The site on this Ligilactobacillus DUF1828 domain-containing protein poses a problem of mixed chemistry. A helical stretch exposes aromatic and aliphatic side chains, while the loops around it carry aspartates and an arginine. A binder has to cover the nonpolar surface without stranding the neighboring charges away from water or a partner.

Target sequence: MIYEREGDEIITGASDVLWDNITFVVIDDKMLSDDGYTYVNAGLNGVEERWNEETISEIVLKYGCKLHDRKIAHKIFGDNIEGATMAMIQAVTAVETYLYFMNATEGDK

Starting nanobody (VHH): QLQLVESGGGLVQAGGSMRLSCAASRNIIDLAVGWHRQAPGKQRELVAKIYKSRTFYADSVKGRFTISRDNTKNTVYLQMNSLKVEDTAVYYCAAFDREGSAGYWGQGTQVTVSS

Folding the sequences together gives this model.
């Protein structure tokens, strides 16, 4: 089981860079969103200056997610919340890798 | 803009308790608010944060510290129990607005834990 649903919240078993559970909100049974948590978390951790809207949008698009108003979101196709949740976990994890670890590696890979 | 004022710091004996307050100059309901600390010679570290119904705690303070907020008073609290000498630091309140580009920081309040 990769998630539990409590009302409009999806609580995943995945962890962010701070070992906090990654959680999403369900919007109109049609979308999952991080509700801006990835962005505000970056702000409190002092890496918000690396948040480039174009770059973050390119990252999340690779997983079928979109960026709007600093919120990462994915459509729920039919009733496939599990698929949307997997995509969102991948997108959030990739964004955090970029924000927190981009400059830890010598040279481009 | 947003001003943050910390209060409640001071001297306390190990094993004691203390509550810090962070008063904001405006509504905090949509803000992510965190408590950071910086001990002498160390880097600033995030200790606890609250955003909407979500809270986070650094491992070093789990079970001892509790973050909470009162939206009617625009204030965030850090309840610190079972204090240890290694908790000695300047504690900073910080807030980050999802719709803004900048964080806001208070001036800090000194917490000193004596053995």
């Amino acid at each position: 089981m990769i998630y539990e649903r409590e009302g409009d919240e999806i609580i995943t078993g995945a962890s962010d860079v701070l070992w906090d559970n990654i959680t999403f909100v369900v919007i109109d049974d049609k979308m999952l969103s991080d509700d801006g948590y990835t962005y505000v978390n970056a702000g409190l951790n002092g890496v918000e200056e690396r948040w480039n809207e174009e770059t973050i949008s390119e990252i999340v698009l690779k997983y079928g997610c979109k960026l709007h108003d600093r919120k990462i979101a994915h459509k729920i196709f039919g009733d496939n919340i599990e698929g949307a949740t997997m995509a969102m976990i991948q997108a959030v994890t990739a964004v955090e890798t970029y924000l927190y670890f981009m400059n830890a590696t010598e040279g481009d890979k | 803009q947003l001003q943050l004022v910390e209060s409640g710091g001071g001297l306390v004996q190990a094993g004691g308790s203390m509550r810090l307050s962070c008063a904001a100059s405006r509504n905090i309901i949509d803000l992510a608010v965190g408590w950071h600390r910086q001990a002498p010679g160390k880097q600033r570290e995030l200790v606890a944060k609250i955003y909407k119904s979500r809270t986070f705690y650094a491992d070093s303070v789990k079970g001892r510290f509790t973050i909470s907020r009162d939206n009617t008073k625009n204030t965030v609290y850090l309840q610190m129990n079972s204090l240890k000498v290694e908790d000695t630091a300047v504690y900073y309140c910080a807030a980050f607005d999802r719709e803004g580009s900048a964080g806001y920081w208070g001036q800090g309040t000194q917490v000193t834990v004596s053995s």

Numbering is sequential along each chain and follows no antibody scheme. The structures and the effects of each mutation are inferred from computational predictions, not measured. Every design is built on the best one so far, called the parent.

## Design 1: position 32

With phenylalanine in place of Ala32, predicted target binding is greatly diminished. In the parent, this CDR1 alanine rests its methyl group against target Val40 and Leu44. The mutant has no reliable placement, which suggests that a rigid ring does not fit there. The starting nanobody remains the parent.

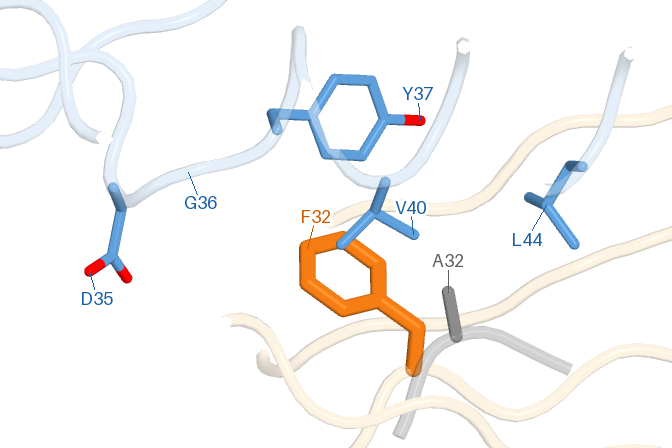
Phenylalanine (orange) in place of Ala32 (gray), with target residues including Val40 and Leu44 in blue. Only one of the repeated predictions is pictured each time, with dashes for its possible hydrogen bonds; the discussion ignores those that don't recur across predictions.

## Design 2: positions 51, 56 and 96

Logged: phenylalanine in place of Tyr51, tyrosine in place of Phe56 and leucine in place of Phe96. Predicted affinity: much worsened. In the parent's CDR2, Tyr51 hydrogen-bonds to the backbone of target Asp35, and Phe56 lies against target Leu18 and Asp20. In CDR3, Phe96 spans target Tyr39, Val40, Gly43, Leu44 and Glu48. Losing the hydroxyl at 51 or the ring at 96 could be costly, but no dependable complex emerges to show which. The parent stays.

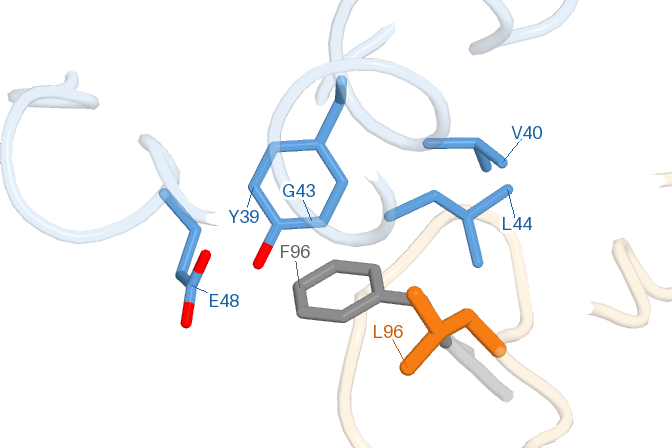
Leucine in place of Phe96, beside target Tyr39, Val40 and Leu44.

## Design 3: positions 51, 56 and 101

If leucine in place of Tyr51, asparagine in place of Phe56 and aspartate in place of Ser101 are tested together, they should come out far behind the parent. The mutations remove two CDR2 rings and a CDR3 serine that hydrogen-bonds to target Arg70. The binding geometry becomes uncertain, so lost aromatic surface is only a possible cause. None is kept.

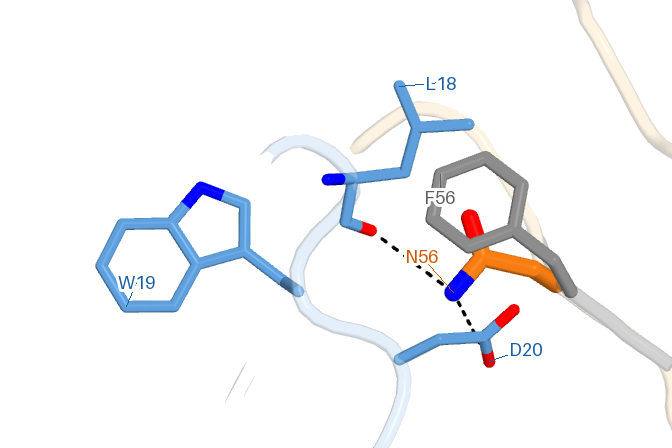
Asparagine in place of Phe56, near target Leu18, Trp19 and Asp20.

## Design 4: position 51

Tryptophan in place of Tyr51 is a probable improvement on this target. Both rings lie against target Tyr37 and Val40. The hydrogen bond to the target's Asp35 backbone disappears, and binder Ala32 eases off target Val40, but the broader indole may compensate by covering the helix better. This design becomes the parent.

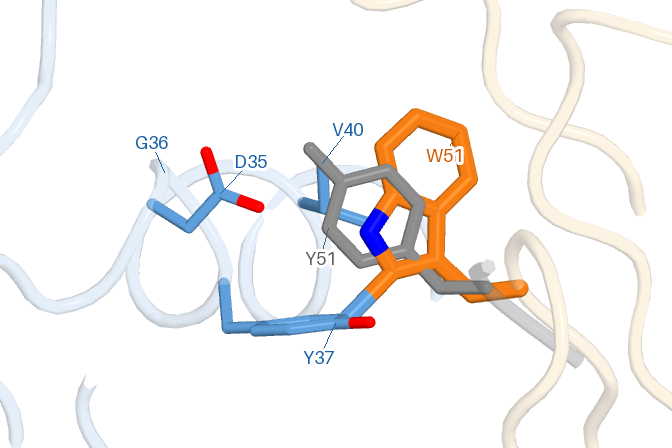
Tryptophan in place of Tyr51, with target Asp35, Tyr37 and Val40.

## Design 5: positions 32, 98 and 101

Note on leucine in place of Ala32, tyrosine in place of Arg98 and glycine in place of Ser101: the set greatly improves predicted affinity. Leu32 fits against target Val40, Asn41 and Leu44, where alanine only grazes the helix. In CDR3, Tyr98 retains arginine's contacts with target Tyr39 and Val40 and its hydrogen bonds to target Asp69 and Arg70. It gives up a salt bridge to Asp69, but also removes a positive charge from beside target Arg70 and Lys71. Gly101 loses serine's hydrogen bonds to target Tyr39 and Arg70.

Elsewhere, binder Lys49 gains a salt bridge to target Asp20, and binder Trp51 now bonds to the target's Asp35 backbone. Fuller packing and reduced repulsion are plausible causes, though no mutation can be credited alone. All three carry forward.

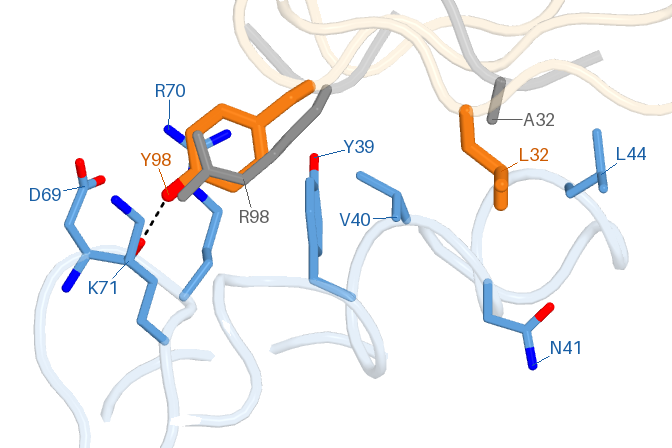
Tyrosine in place of Arg98 and leucine in place of Ala32, with target Val40, Leu44, Asp69 and Arg70.

## Design 6: position 53

For asparagine in place of Ser53, the computed effect on binding is roughly null. The CDR2 serine hydrogen-bonds to target Glu9, which asparagine scarcely reaches. That bond seems to contribute little, and the parent keeps Ser53.

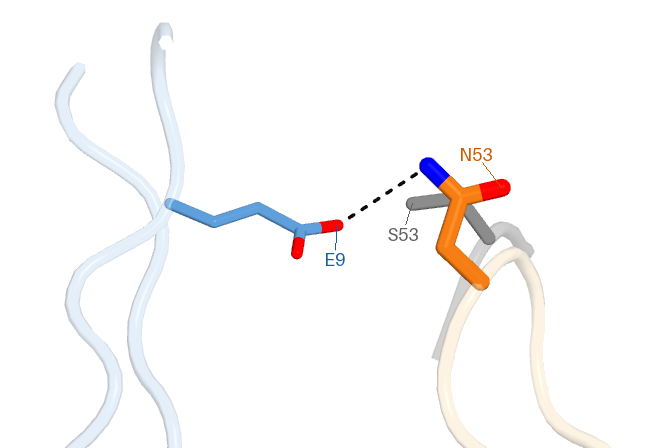
Asparagine in place of Ser53, near target Glu9.

## Design 7: positions 53, 54 and 56

With lysine in place of Ser53, tyrosine in place of Arg54 and tryptophan in place of Phe56, modelled binding is sharply diminished. Lys53 forms a salt bridge with target Glu9, and Trp56 reaches target Leu18 as well as Asp20. Tyr54, however, only skims the surface, whereas arginine hydrogen-bonds to the backbones of target Thr23, Ser33 and Asp34. That loss or the added ring bulk in CDR2 might be responsible. The parent stays.

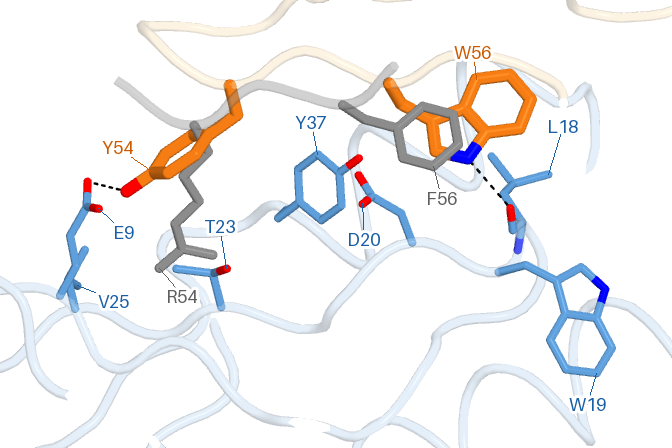
Tyrosine in place of Arg54 and tryptophan in place of Phe56, with target Glu9, Leu18, Asp20 and Thr23.

## Design 8: positions 31 and 54

Logged: valine in place of Leu31 and valine in place of Arg54. Predicted affinity: improved. Position 31 in CDR1 has no persistent target contact before or after. Val54 just brushes target Glu9 and Thr23, giving up arginine's hydrogen bonds and its packing against target Phe24 and Asp34. The contacts do not explain the gain, but they make those bonds an unlikely sole explanation for design 7. Both valines enter the parent.

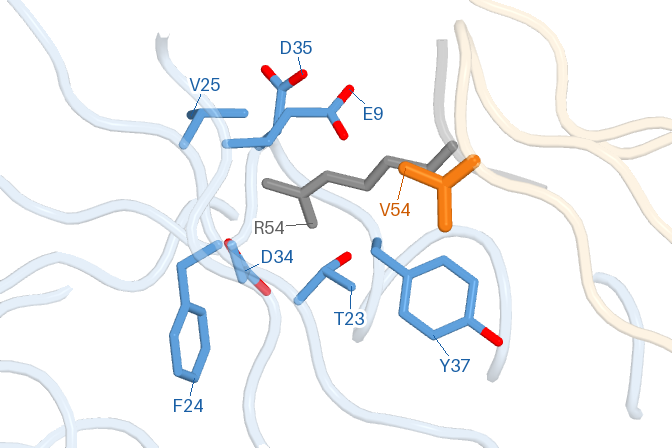
Valine in place of Arg54, near target Glu9, Thr23, Phe24 and Asp34.

## Design 9: positions 32 and 98

If valine in place of Leu32 and leucine in place of Tyr98 are tested, the pair should fall far behind the parent. The shorter Val32 no longer reaches target Asn41. Leu98 loses contact with target Lys71 and the hydrogen bond to the target's Asp69 backbone. Binder Trp51 also loses its bond to target Asp35, although the backbone of binder Glu99 gains one to target Arg70. The smaller side chains appear to underfill the site, and neither is kept.

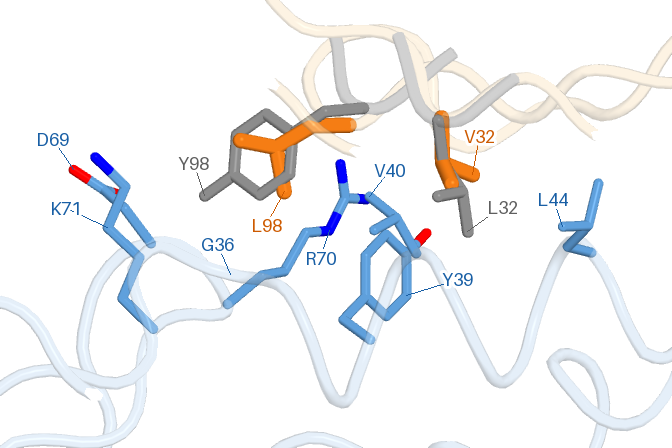
Leucine in place of Tyr98 and valine in place of Leu32, with target Val40, Leu44, Asp69 and Lys71.

## Design 10: positions 96 and 98

Isoleucine in place of Phe96 with phenylalanine in place of Tyr98: probable severe impairment. The first puts a branched chain where a flat ring meets the target helix. The second removes the hydroxyl that likely bonds to the target's Asp69 backbone. With no trustworthy bound arrangement, either could be the cause. The parent is unchanged.

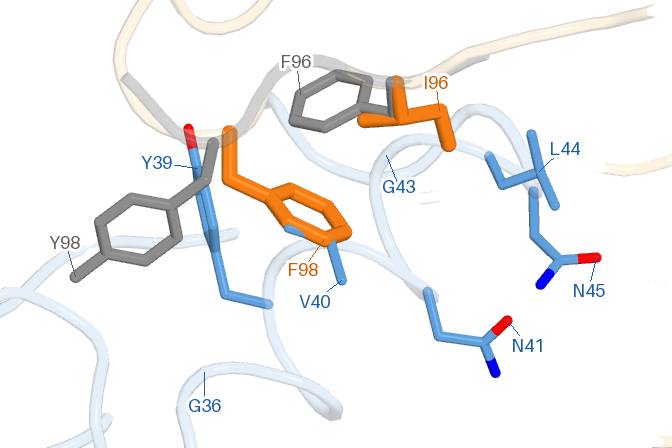
Phenylalanine in place of Tyr98 and isoleucine in place of Phe96, overlaid on the parent's pose near target Tyr39, Val40 and Gly43.

## Design 11: position 56

Note on tyrosine in place of Phe56: it leaves predicted affinity about as is. Either ring sits against target Asp20 and Tyr37, and the hydroxyl adds no evident bond. This hints that the other mutations caused the drop in design 2, although the parent differs. Phe56 stays.

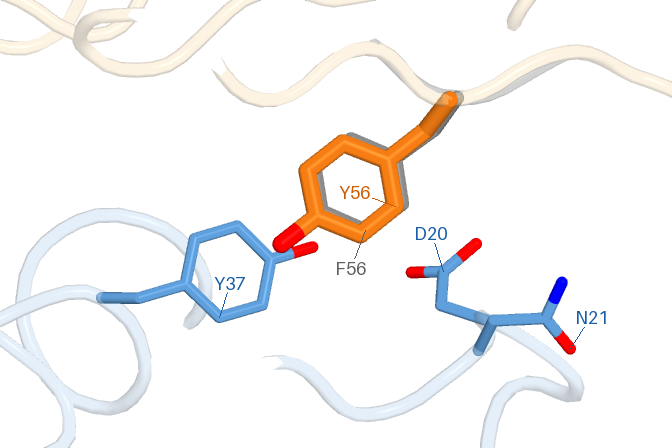
Tyrosine in place of Phe56, with target Asp20, Asn21 and Tyr37.

## Design 12: positions 95 and 96

For leucine in place of Ala95 and histidine in place of Phe96, the computed effect on binding is strongly unfavorable. In the parent's CDR3, Ala95 lightly meets target Leu44 while Phe96 covers the helix. The mutant cannot be placed with confidence. Leucine may crowd the loop's base, or the more polar histidine may suit this surface poorly. Both are dropped.

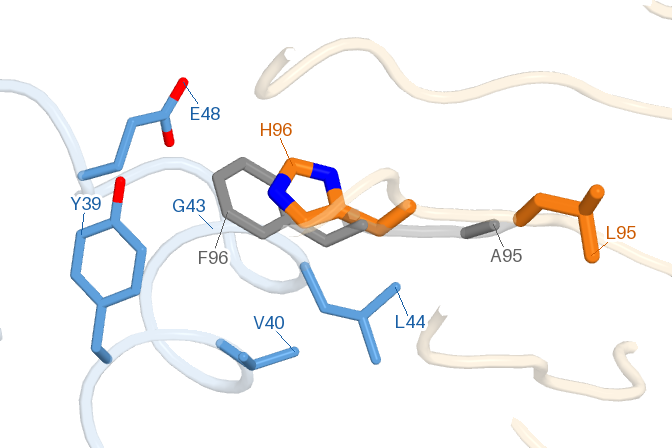
Histidine in place of Phe96 and leucine in place of Ala95, beside target Tyr39, Gly43 and Leu44.

## Design 13: positions 32, 98 and 101

With tyrosine in place of Leu32, tryptophan in place of Tyr98 and arginine in place of Gly101, expected binding is greatly diminished. No convincing complex results. A ring at 32 recalls design 1, tryptophan may overfill the space beside target Tyr39, and arginine could be repelled by target Arg70. These effects cannot be separated, and the parent stands.

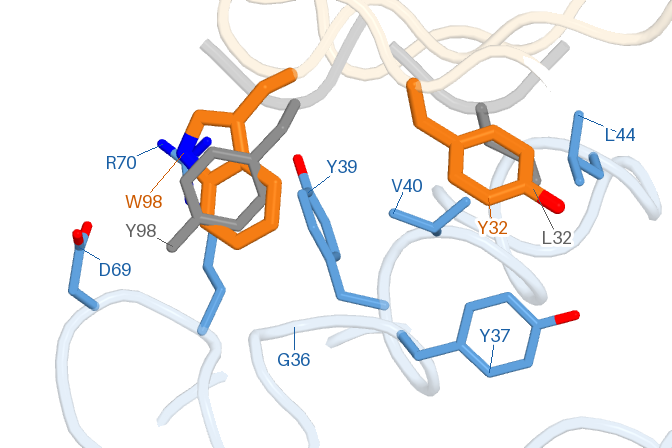
Tryptophan in place of Tyr98 and tyrosine in place of Leu32, with target Tyr39, Val40, Leu44 and Arg70.

## Design 14: position 51

Logged: tyrosine in place of Trp51. Predicted affinity: worsened. Both residues contact target Tyr37 and Val40 and bond to the target's Asp35 backbone, so the partners alone do not explain the drop. It agrees with design 4 in suggesting that the larger ring surface matters. Trp51 is retained.

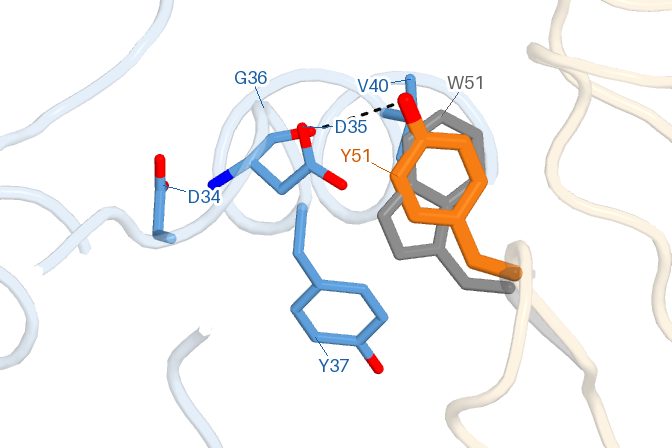
Tyrosine in place of Trp51, with target Asp35, Tyr37 and Val40.

## Design 15: positions 51, 53 and 96

If tyrosine in place of Trp51, histidine in place of Ser53 and tyrosine in place of Phe96 are tested, the design should trail the parent widely. Its position on the target is unresolved. Tyr51 alone costs less, which implicates the bulkier His53 near target Glu9, the new hydroxyl on the ring facing target Gly43, or both. None carries forward.

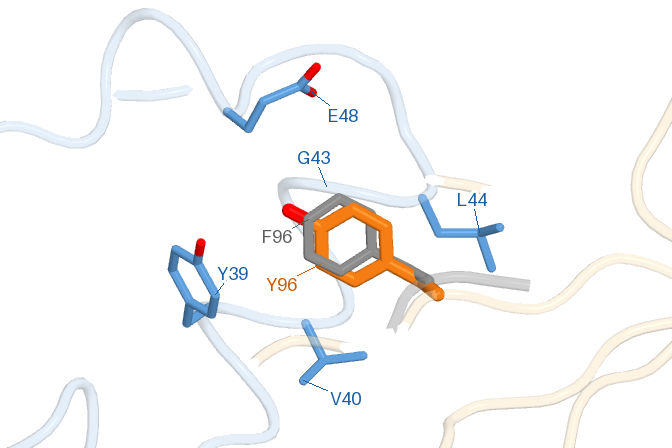
Tyrosine in place of Phe96, near target Tyr39, Gly43 and Glu48.

## Design 16: positions 32 and 96

Tryptophan in place of Leu32 with isoleucine in place of Phe96: probable major impairment. Both parent residues press against target Val40, and the mutant finds no reliable fit. Too much bulk at 32 and a missing ring at 96 would each be consistent with earlier designs. The parent stays.

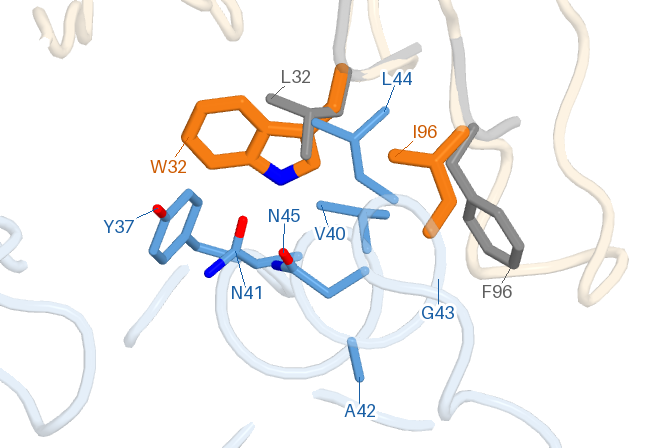
Isoleucine in place of Phe96 and tryptophan in place of Leu32, overlaid on the parent's pose near target Val40, Asn41 and Leu44.

## What the predictions favor

Design 8 is the best overall, with a confidently modelled interface and predicted binding far better than the start's. It carries Val31, Leu32, Trp51, Val54, Tyr98 and Gly101.

Final sequence: QLQLVESGGGLVQAGGSMRLSCAASRNIIDVLVGWHRQAPGKQRELVAKIWKSVTFYADSVKGRFTISRDNTKNTVYLQMNSLKVEDTAVYYCAAFDYEGGAGYWGQGTQVTVSS

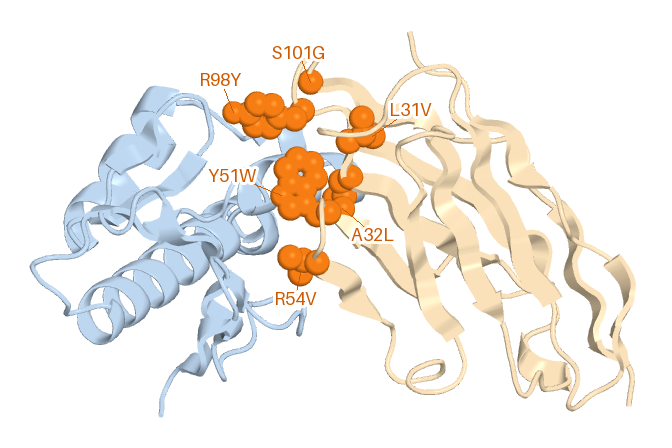
The final complex, with the target pale blue, the binder pale orange and side chains that differ from the start as orange spheres.

The predictions favor a closely fitted cluster around target Val40: a medium aliphatic side chain at binder position 32, tryptophan at 51, phenylalanine at 96, and at 98 a neutral, hydrogen-bonding tyrosine beside target Arg70 and Lys71. Of these, only tryptophan's advantage is isolated by single mutations. Around the cluster, binder His36 meets target Leu44, and binder Lys49 and Lys52 pair with target Asp20 and Asp35, respectively. Positions 53 and 56 tolerate modest changes, and a small side chain suffices at 54.

The predictions argue against aromatic rings at 32 and against shrinking 32 and 98 together. They also caution against replacing Phe96, since every such design fares far worse, though always alongside other mutations. On this target, fit against the helix appears to matter more than extra polar contacts at the rim.